The starting design was a 123-residue nanobody, modelled against a bacterial 4Fe-4S ferredoxin-type domain-containing protein.

Target: MKNKTAKPKIDIERCKGCLLCVSVCPGKALALSGELNERGLRYVILKDTDKCTGCGMCALVCPDCAIEIKS

Starting design: QVQLVESGGGLVQAGGSLRLSCAASGSISNIALMGWYRQAPGKERELVAAINRRGRTKYADSVKGRFTISRDNAKNTVYLQMNSLKPEDTAVYYCNFYDDYPDGGEYRFGIYWGKGTPVTVSS

Structure prediction before any mutation:
């Protein structure tokens, strides 16, 4: 049986790289990328999918509404 | 220097209600998330409720329907209305704020914790 865990999907163009989602994530599954979006801002990525518990705190904290939890 | 000050805890009988408050003092202006955590003796600290700047909330399953989180942005204050309290709700309750206007640079942000307010629910 596959275990479906809802995972964050990050809209990289909305993200400003403030790192609140990285700080609130209990599994430390998120990290700041080394890349720039089209607005010249660094954005957050889901670095380690296996550490994500699907809790949704990252989406809740994001001030830019850049994160959606999808399964 | 930001300090979080909780109030409203205490001793209450099962089935009763308490309202917790937590206010920020000092220079804080753009709080993205306010939350309440609790820690019972011998247990890990757990999320109770959180509310973001837009009013979206998340609750622990154990408190849904009984607890209500709200915030007053003008006062930088978060509230937790706790109804139908059970002995299992006995814990120290901590408020927690996430501020997305970090001082001095791109990778700075504010995370603040209160000192905690004890709640005891007797049977």
């Amino acid at each position: 049986m596959k275990n479906k865990t809802a995972k964050p999907k990050i809209d990289i163009e909305r993200c400003k790289g403030c790192l609140l989602c990285v700080s609130v994530c209990p599994g430390k599954a998120l990290a700041l990328s080394g890349e720039l979006n089209e607005r010249g801002l660094r954005y957050v990525i889901l670095k380690d999918t296996d550490k994500c518990t699907g809790c949704g705190m990252c989406a809740l904290v994001c001030p830019d509404c850049a994160i959606e939890i999808k399964s | 220097q930001v300090q979080l000050v909780e109030s409203g805890g205490g001793l209450v009988q099962a089935g009763g209600s308490l309202r917790l408050s937590c206010a920020a003092s000092g220079s804080i202006s753009n709080i993205a998330l306010m939350g309440w955590y609790r820690q019972a003796p011998g247990k890990e600290r757990e999320l109770v409720a959180a509310i973001n700047r837009r009013g979206r909330t998340k609750y622990a399953d154990s408190v849904k329907g009984r607890f209500t989180i709200s915030r007053d942005n003008a006062k930088n204050t978060v509230y937790l209305q706790m109804n139908s309290l059970k002995p299992e709700d006995t814990a120290v309750y901590y408020c927690n704020f996430y501020d997305d206007y970090p001082d001095g640079g791109e990778y700075r942000f504010g995370i603040y914790w209160g000192k905690g307010t004890p709640v005891t629910v007797s049977s």

Numbering runs sequentially along each chain, rather than by an antibody scheme. The nanobody sat across two neighbouring stretches of the target. On one, its L33 rested against target L60 and V61, L47 against M57, and R54 against C65, while its N52 and K58 hydrogen-bonded to the target backbone at L60 and C55. CDR3 covered the other: Y98 lay over target L20, S23 and V24 and reached V61, D100 formed a salt bridge with target K16, Y107 hydrogen-bonded to target R42, and F109 leaned on target L19 and L20.

All structures and outcomes here were computed, not measured, with each effect judged by comparing the scores of predicted interfaces. Every design was made from the best one so far, called the parent sequence.

## Design 1: L33A, T57P, I111L

Binder L33 rested against target L60 and V61, whereas T57 only grazed target L60 and I111 grazed target S23. Predicted affinity decreased sharply, and the edits were dropped. The nanobody could not be placed reliably. Alanine may have left a hydrophobic gap, or proline may have strained CDR2.

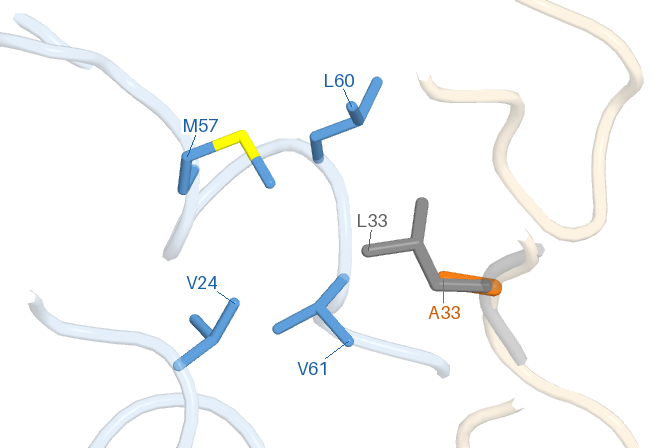
L33A overlaid on the parent's pose near target V24, M57, L60 and V61, with the old side chain gray, the new one orange and target residues blue. Throughout, dashed lines are the polar contacts of just the one model drawn; the text follows the consensus of the predictions, so the two can differ.

## Design 2: R56D, E106S, F109H

Binder R56 brushed target L60, E106 brushed target G17 and R42, and F109 leaned on target L19 and L20. This design was superior by the score and became the parent sequence.

D56 remained peripheral and S106 made no lasting contact. H109 kept the leucine contacts and added hydrogen bonds to target S23 and the backbone of target C18, which binder D100 and Y107 now touched too. Histidine offers a flat ring with polar nitrogens, a plausible match for this mixed surface, though its contribution was not isolated.

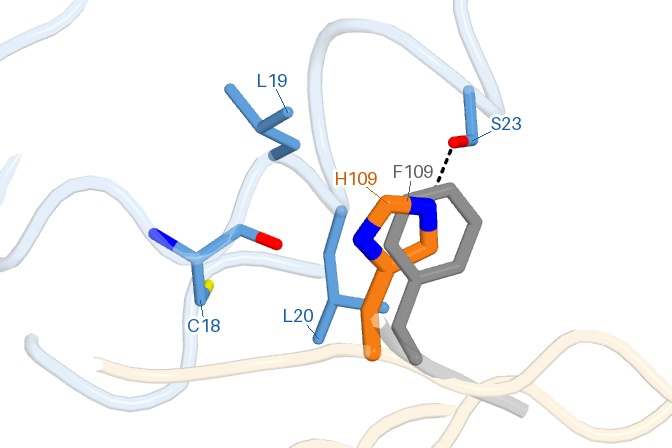
F109H beside target C18, L19, L20 and S23.

## Design 3: K58R

Binder K58 hydrogen-bonded to the backbone of target C55 and lay along M57. Predicted affinity was essentially unchanged, so lysine stayed. Arginine kept the hydrogen bond while resting on target G56 instead, suggesting that either long, positive donor can serve here.

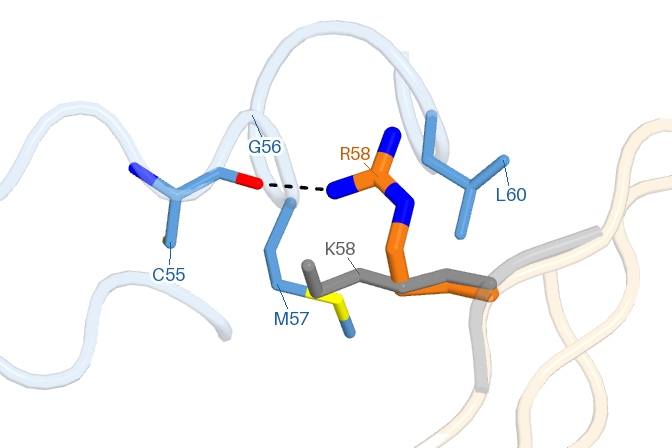
K58R beside target C55, G56, M57 and L60.

## Design 4: A32L, H109Y

Binder A32 lightly touched target L20 and V61, and H109 hydrogen-bonded to target C18 and S23. The pair was predicted to diminish binding greatly and was discarded. No dependable pose emerged. Tyrosine's longer reach might not reproduce histidine's bonds, but crowding by leucine is also possible.

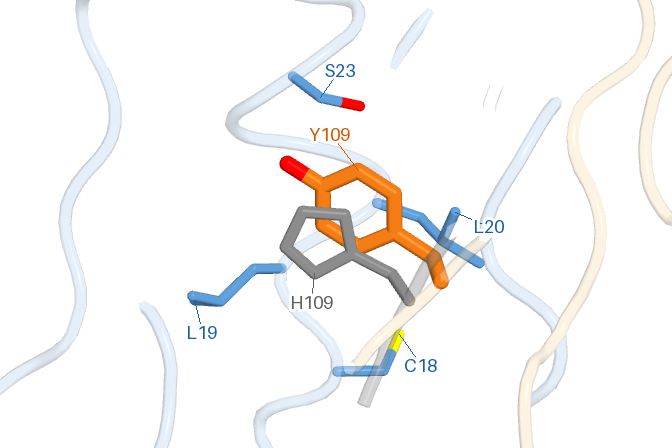
H109Y beside target C18, L19, L20 and S23.

## Design 5: D100L

Binder D100 made a salt bridge with target K16 and also contacted C18, L20 and P63. The edit was expected neither to help nor to hurt, and was not adopted. Leucine lost target K16 but kept the other neighbours, so better hydrophobic contact probably offset the missing charge pair.

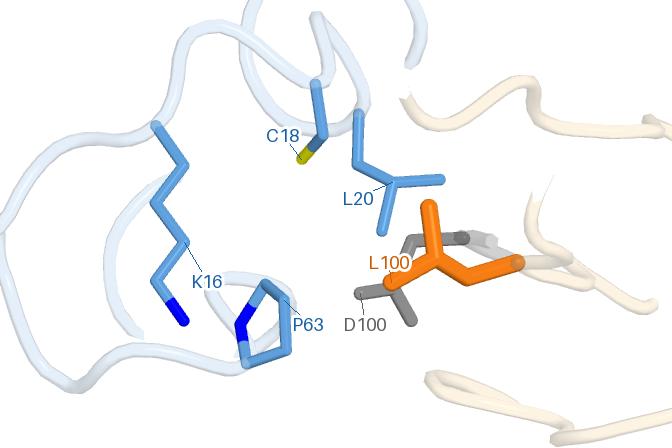
D100L among target K16, C18, L20 and P63.

## Design 6: N52M, Y98I

Binder N52 hydrogen-bonded to the backbone of target L60, and Y98 spanned target L20, S23, V24 and V61. The result was far inferior by the score, leaving the parent sequence in place. Its binding position was uncertain. Methionine lacks asparagine's amide and isoleucine covers less surface than tyrosine, so either loss could be responsible.

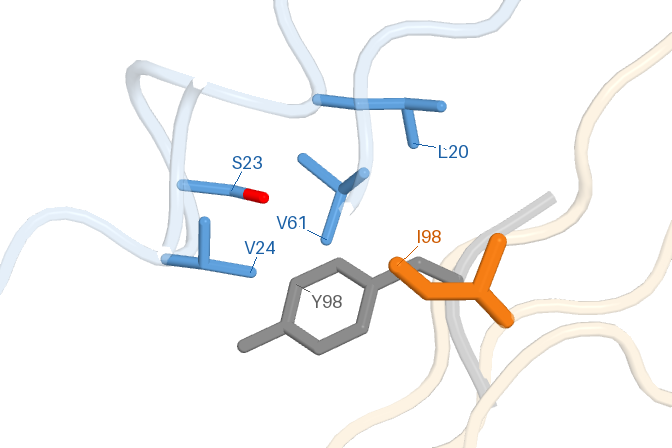
Y98I beside target L20, S23, V24 and V61.

## Design 7: Y98E, D100F

Binder Y98 covered the largely nonpolar patch around target V24, and D100 paired with target K16. This design was expected to be a much weaker binder and was set aside. It had no trustworthy pose. Burying glutamate against leucine and valines would be costly, and phenylalanine may have been too bulky at 100.

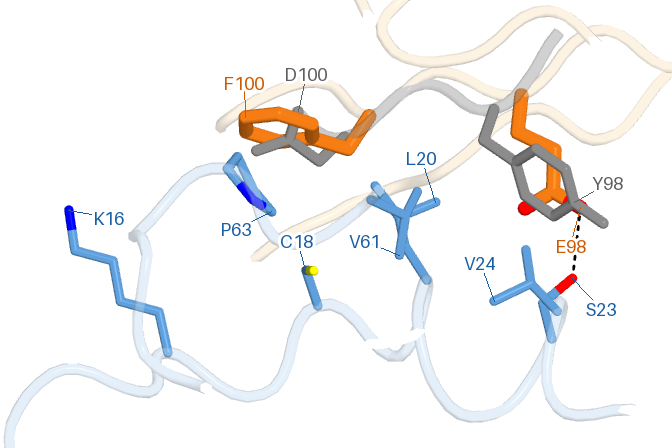
D100F and Y98E near target K16, C18, L20, S23, V24, V61 and P63.

## Design 8: P102Y

Binder P102, in CDR3, had no persistent contact with the target. The edit was predicted to boost binding and was carried forward. Tyrosine made no persistent contact either, so the contacts do not explain the gain. Removing proline's backbone constraint may have let the loop settle differently.

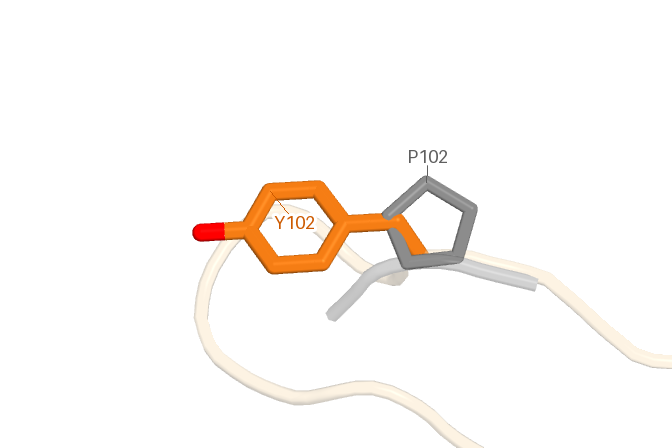
P102Y, with no target residue close enough to be drawn.

## Design 9: R54M, Y107Q, G110F

In the current parent, binder R54 hydrogen-bonded to the backbone of target C62 and touched C65. Y107 lay against target K16, C18 and L41, while G110 skimmed target L20. Predicted affinity decreased, and none of the edits was kept.

M54 and F110 did not engage the target, Q107 lost target L41, and binder D100 no longer rested against target K16 and C18. These scattered losses suggest a looser fit without singling out an edit.

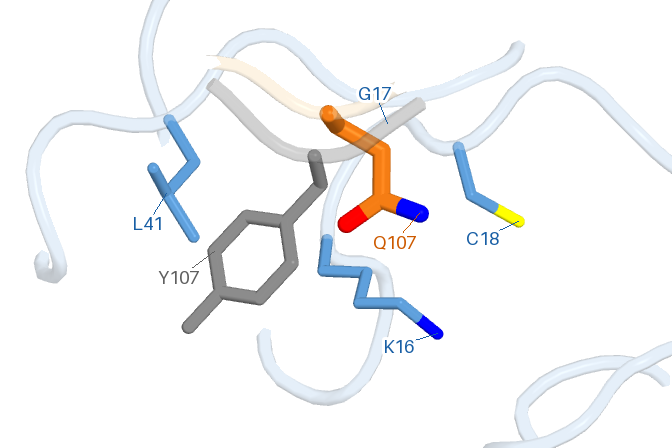
Y107Q beside target K16, G17, C18 and L41.

## Design 10: L33H

Binder L33 sat against target L60 and V61. Histidine was expected to hurt considerably, so leucine remained. This edit alone left the pose unresolved. A rigid, polar ring probably matches these aliphatic side chains poorly, in both shape and chemistry.

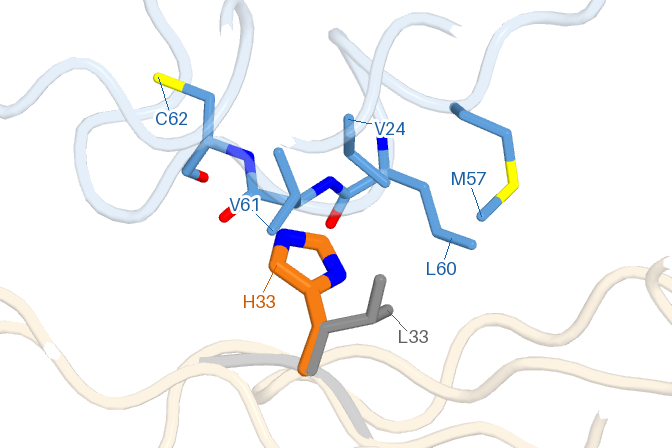
L33H overlaid on the parent's pose near target V24, M57, L60, V61 and C62.

## Design 11: R54Q, D100Y, G110Y

Binder R54 reached target C62 and C65, D100 paired with target K16, and G110 just brushed target L20. The design was inferior by the score and was not retained.

Q54 and Y110 found no stable partners, and Y100 kept only target L20 and P63. Binder A50 gained contact with target M57, but Y107 lost target L41. As in design 9, giving up both arginine's reach and glycine's flexibility may have contributed.

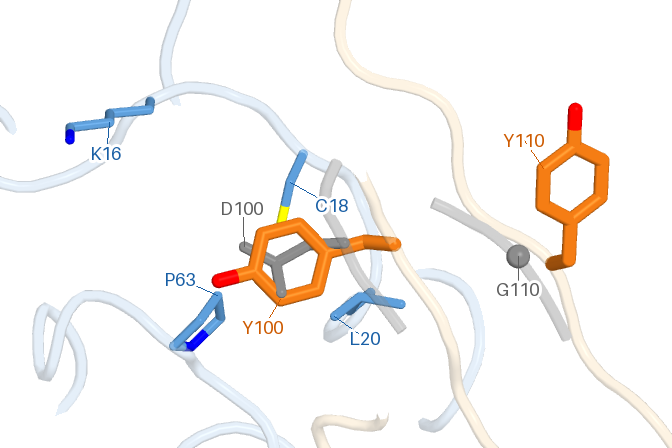
D100Y and G110Y near target K16, C18, L20 and P63.

## Design 12: L33R, A50V, G110L

Binder L33 contacted target L60 and V61, A50 lightly touched target M57 and L60, and G110 skimmed target L20. Together the edits were predicted to diminish binding severely, and the parent sequence stood.

The nanobody adopted a different pose, with R33 forming a salt bridge to target E35 and neither V50 nor L110 in lasting contact. The original hydrophobic site probably could not accommodate the charge, and the new salt bridge did not signal a better interface.

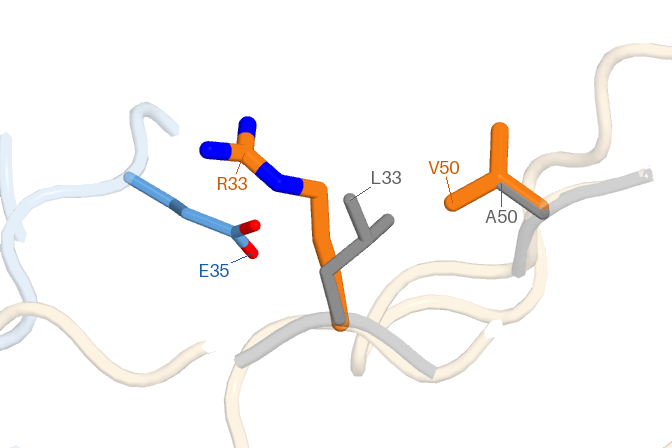
L33R and A50V with target E35, the parent overlaid on this design's pose.

## Design 13: Y98A, D100I, I111F

Binder Y98 covered target L20, S23, V24 and V61, D100 sat among target K16, C18, L20 and P63, and I111 grazed target S23. A large decrease in predicted affinity ruled this design out.

A98 scarcely reached target L20 and V61, I100 kept only target C18, and binder Y107 lost target L41. F111 took up contact with target S23 and V24, but apparently could not make up for the losses.

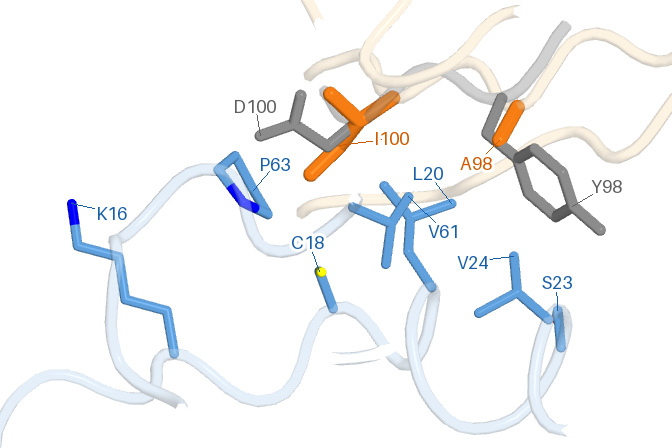
D100I and Y98A near target K16, C18, L20, S23, V24, V61 and P63.

## Design 14: D99W

Binder D99 made only glancing contact with target L20. The variant was expected to be a weaker binder, and aspartate stayed. Tryptophan got no closer, while binder D100 lost its close fit against target K16 and C18, and Y107 lost target C18. The bulky ring likely disturbed how CDR3 presented its other residues.

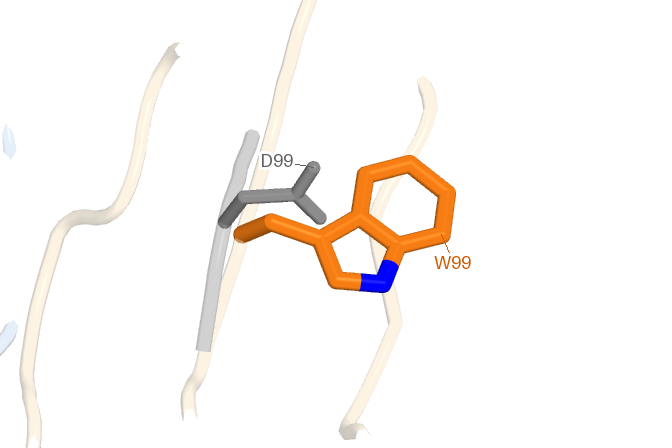
D99W, with no target residue close enough to be drawn.

## Design 15: A32E, D100L

Binder A32 grazed target L20 and V61, and D100 held its salt bridge to target K16. Predicted affinity increased, making this the new parent sequence.

E32 settled against target L20, presumably through the nonpolar part of its side chain, and L100 contacted target C18, L20 and P63. Meanwhile, binder Y98 lost target V61 and Y107 lost target L41. Since D100L alone had been neutral in an earlier parent, the gain may have come from A32E or from the combination, perhaps because it avoided placing two acids near target L20.

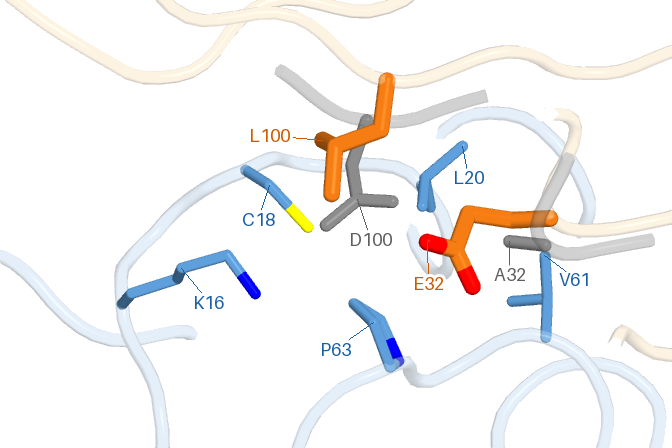
D100L and A32E near target K16, C18, L20, V61 and P63.

## Design 16: E32K, L100D, I111V

Binder E32 and L100 both met target L20, with L100 also touching target C18 and P63, and I111 brushed target S23. These edits were expected to hurt badly and were abandoned. No convincing pose was found. Aspartate at 100 had been tolerated before, which casts suspicion on the charge reversal at 32, though valine cannot be excluded.

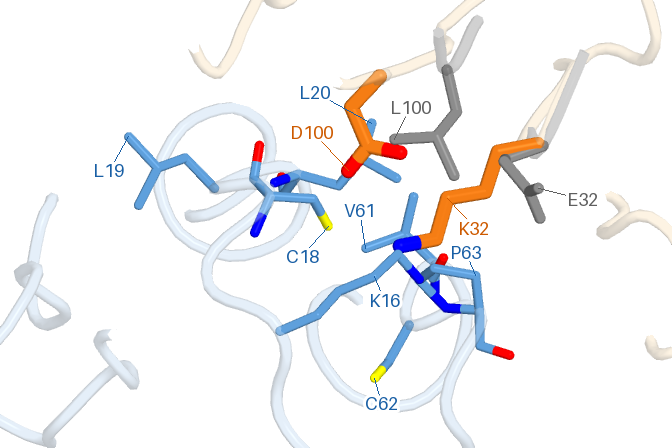
L100D and E32K overlaid on the parent's pose near target K16, C18, L19, L20, V61, C62 and P63.

## Design 17: E32T, R54Y

Binder E32 lay against target L20, and R54 against target C65. By the score this design was far inferior, so the parent sequence was kept.

T32 still met target L20, Y54 and binder R53 both hydrogen-bonded to the backbone of target P63, and Y98 regained target V61. Although the touch on target C65 was lost, the contacts do not account for so large a drop.

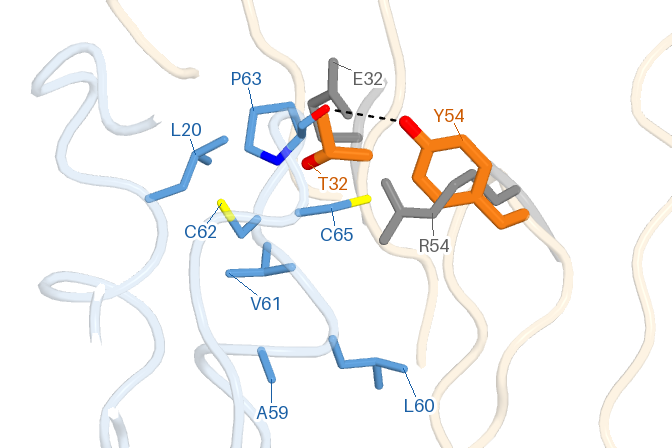
R54Y and E32T near target L20, A59, L60, V61, C62, P63 and C65.

## Design 18: L33F, A50V

Binder L33 nestled against target L60 and V61, and A50 now rested on target M57. The pair was predicted to diminish binding substantially and was not carried forward. The pose could not be established. Both edits added hydrophobic bulk, suggesting that this region had little spare room.

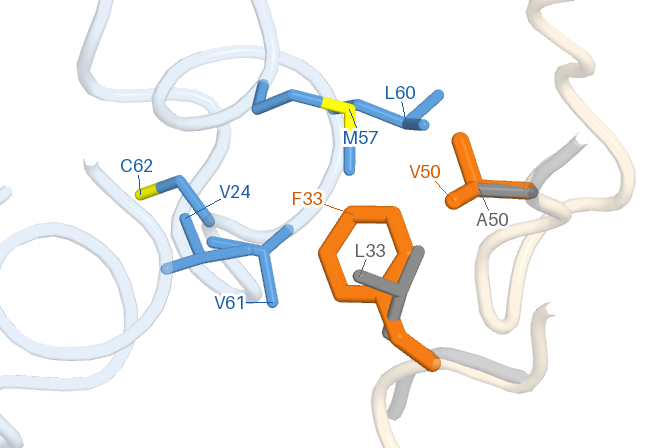
L33F and A50V overlaid on the parent's pose near target V24, M57, L60, V61 and C62.

## What the predictions favor

Design 15 was the best overall, carrying A32E, R56D, D100L, P102Y, E106S and F109H. Its interface was modelled with confidence, and it was expected to be a much stronger binder than the starting design.

Final design: QVQLVESGGGLVQAGGSLRLSCAASGSISNIELMGWYRQAPGKERELVAAINRRGDTKYADSVKGRFTISRDNAKNTVYLQMNSLKPEDTAVYYCNFYDLYYDGGSYRHGIYWGKGTPVTVSS

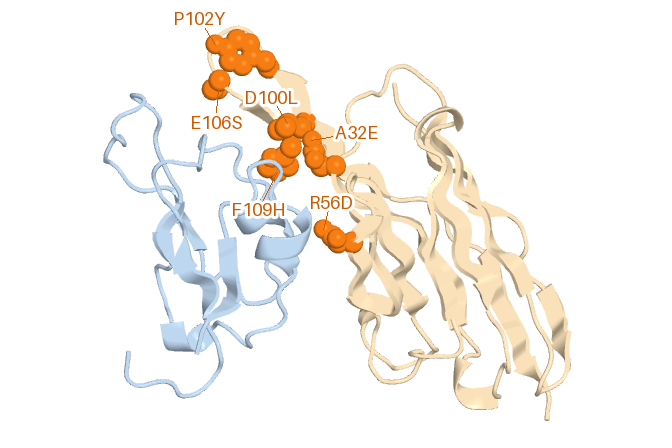
The whole final complex, with the target pale blue, the binder pale orange and side chains that differ from the start as orange spheres.

The predictions favor a closely fitted hydrophobic core. Binder position 33 preferred leucine against target L60 and V61, and 98 appeared to need a broad aromatic side chain over target L20, S23 and V24. Binder L47 and the small A50 covered target M57. Position 100 accepted aspartate or leucine, with leucine best alongside E32, both meeting target L20.

Around that core, the favored design supplied hydrogen bonds: H109 to target S23 and the C18 backbone, N52 to the target L60 backbone, and K58, for which arginine served equally, to the target C55 backbone. Binder R54 and Y107 covered the edges at target C65 and K16, and tyrosine was preferred to proline at 102 without direct contact.

The clearest edits to avoid are histidine at binder position 33 and tryptophan at 99. With less certainty, because they came in combinations, the predictions also argue against other replacements of L33, smaller or charged residues at 98, aromatics at 100, lysine at 32, replacing R54, and added bulk at 50 or 110.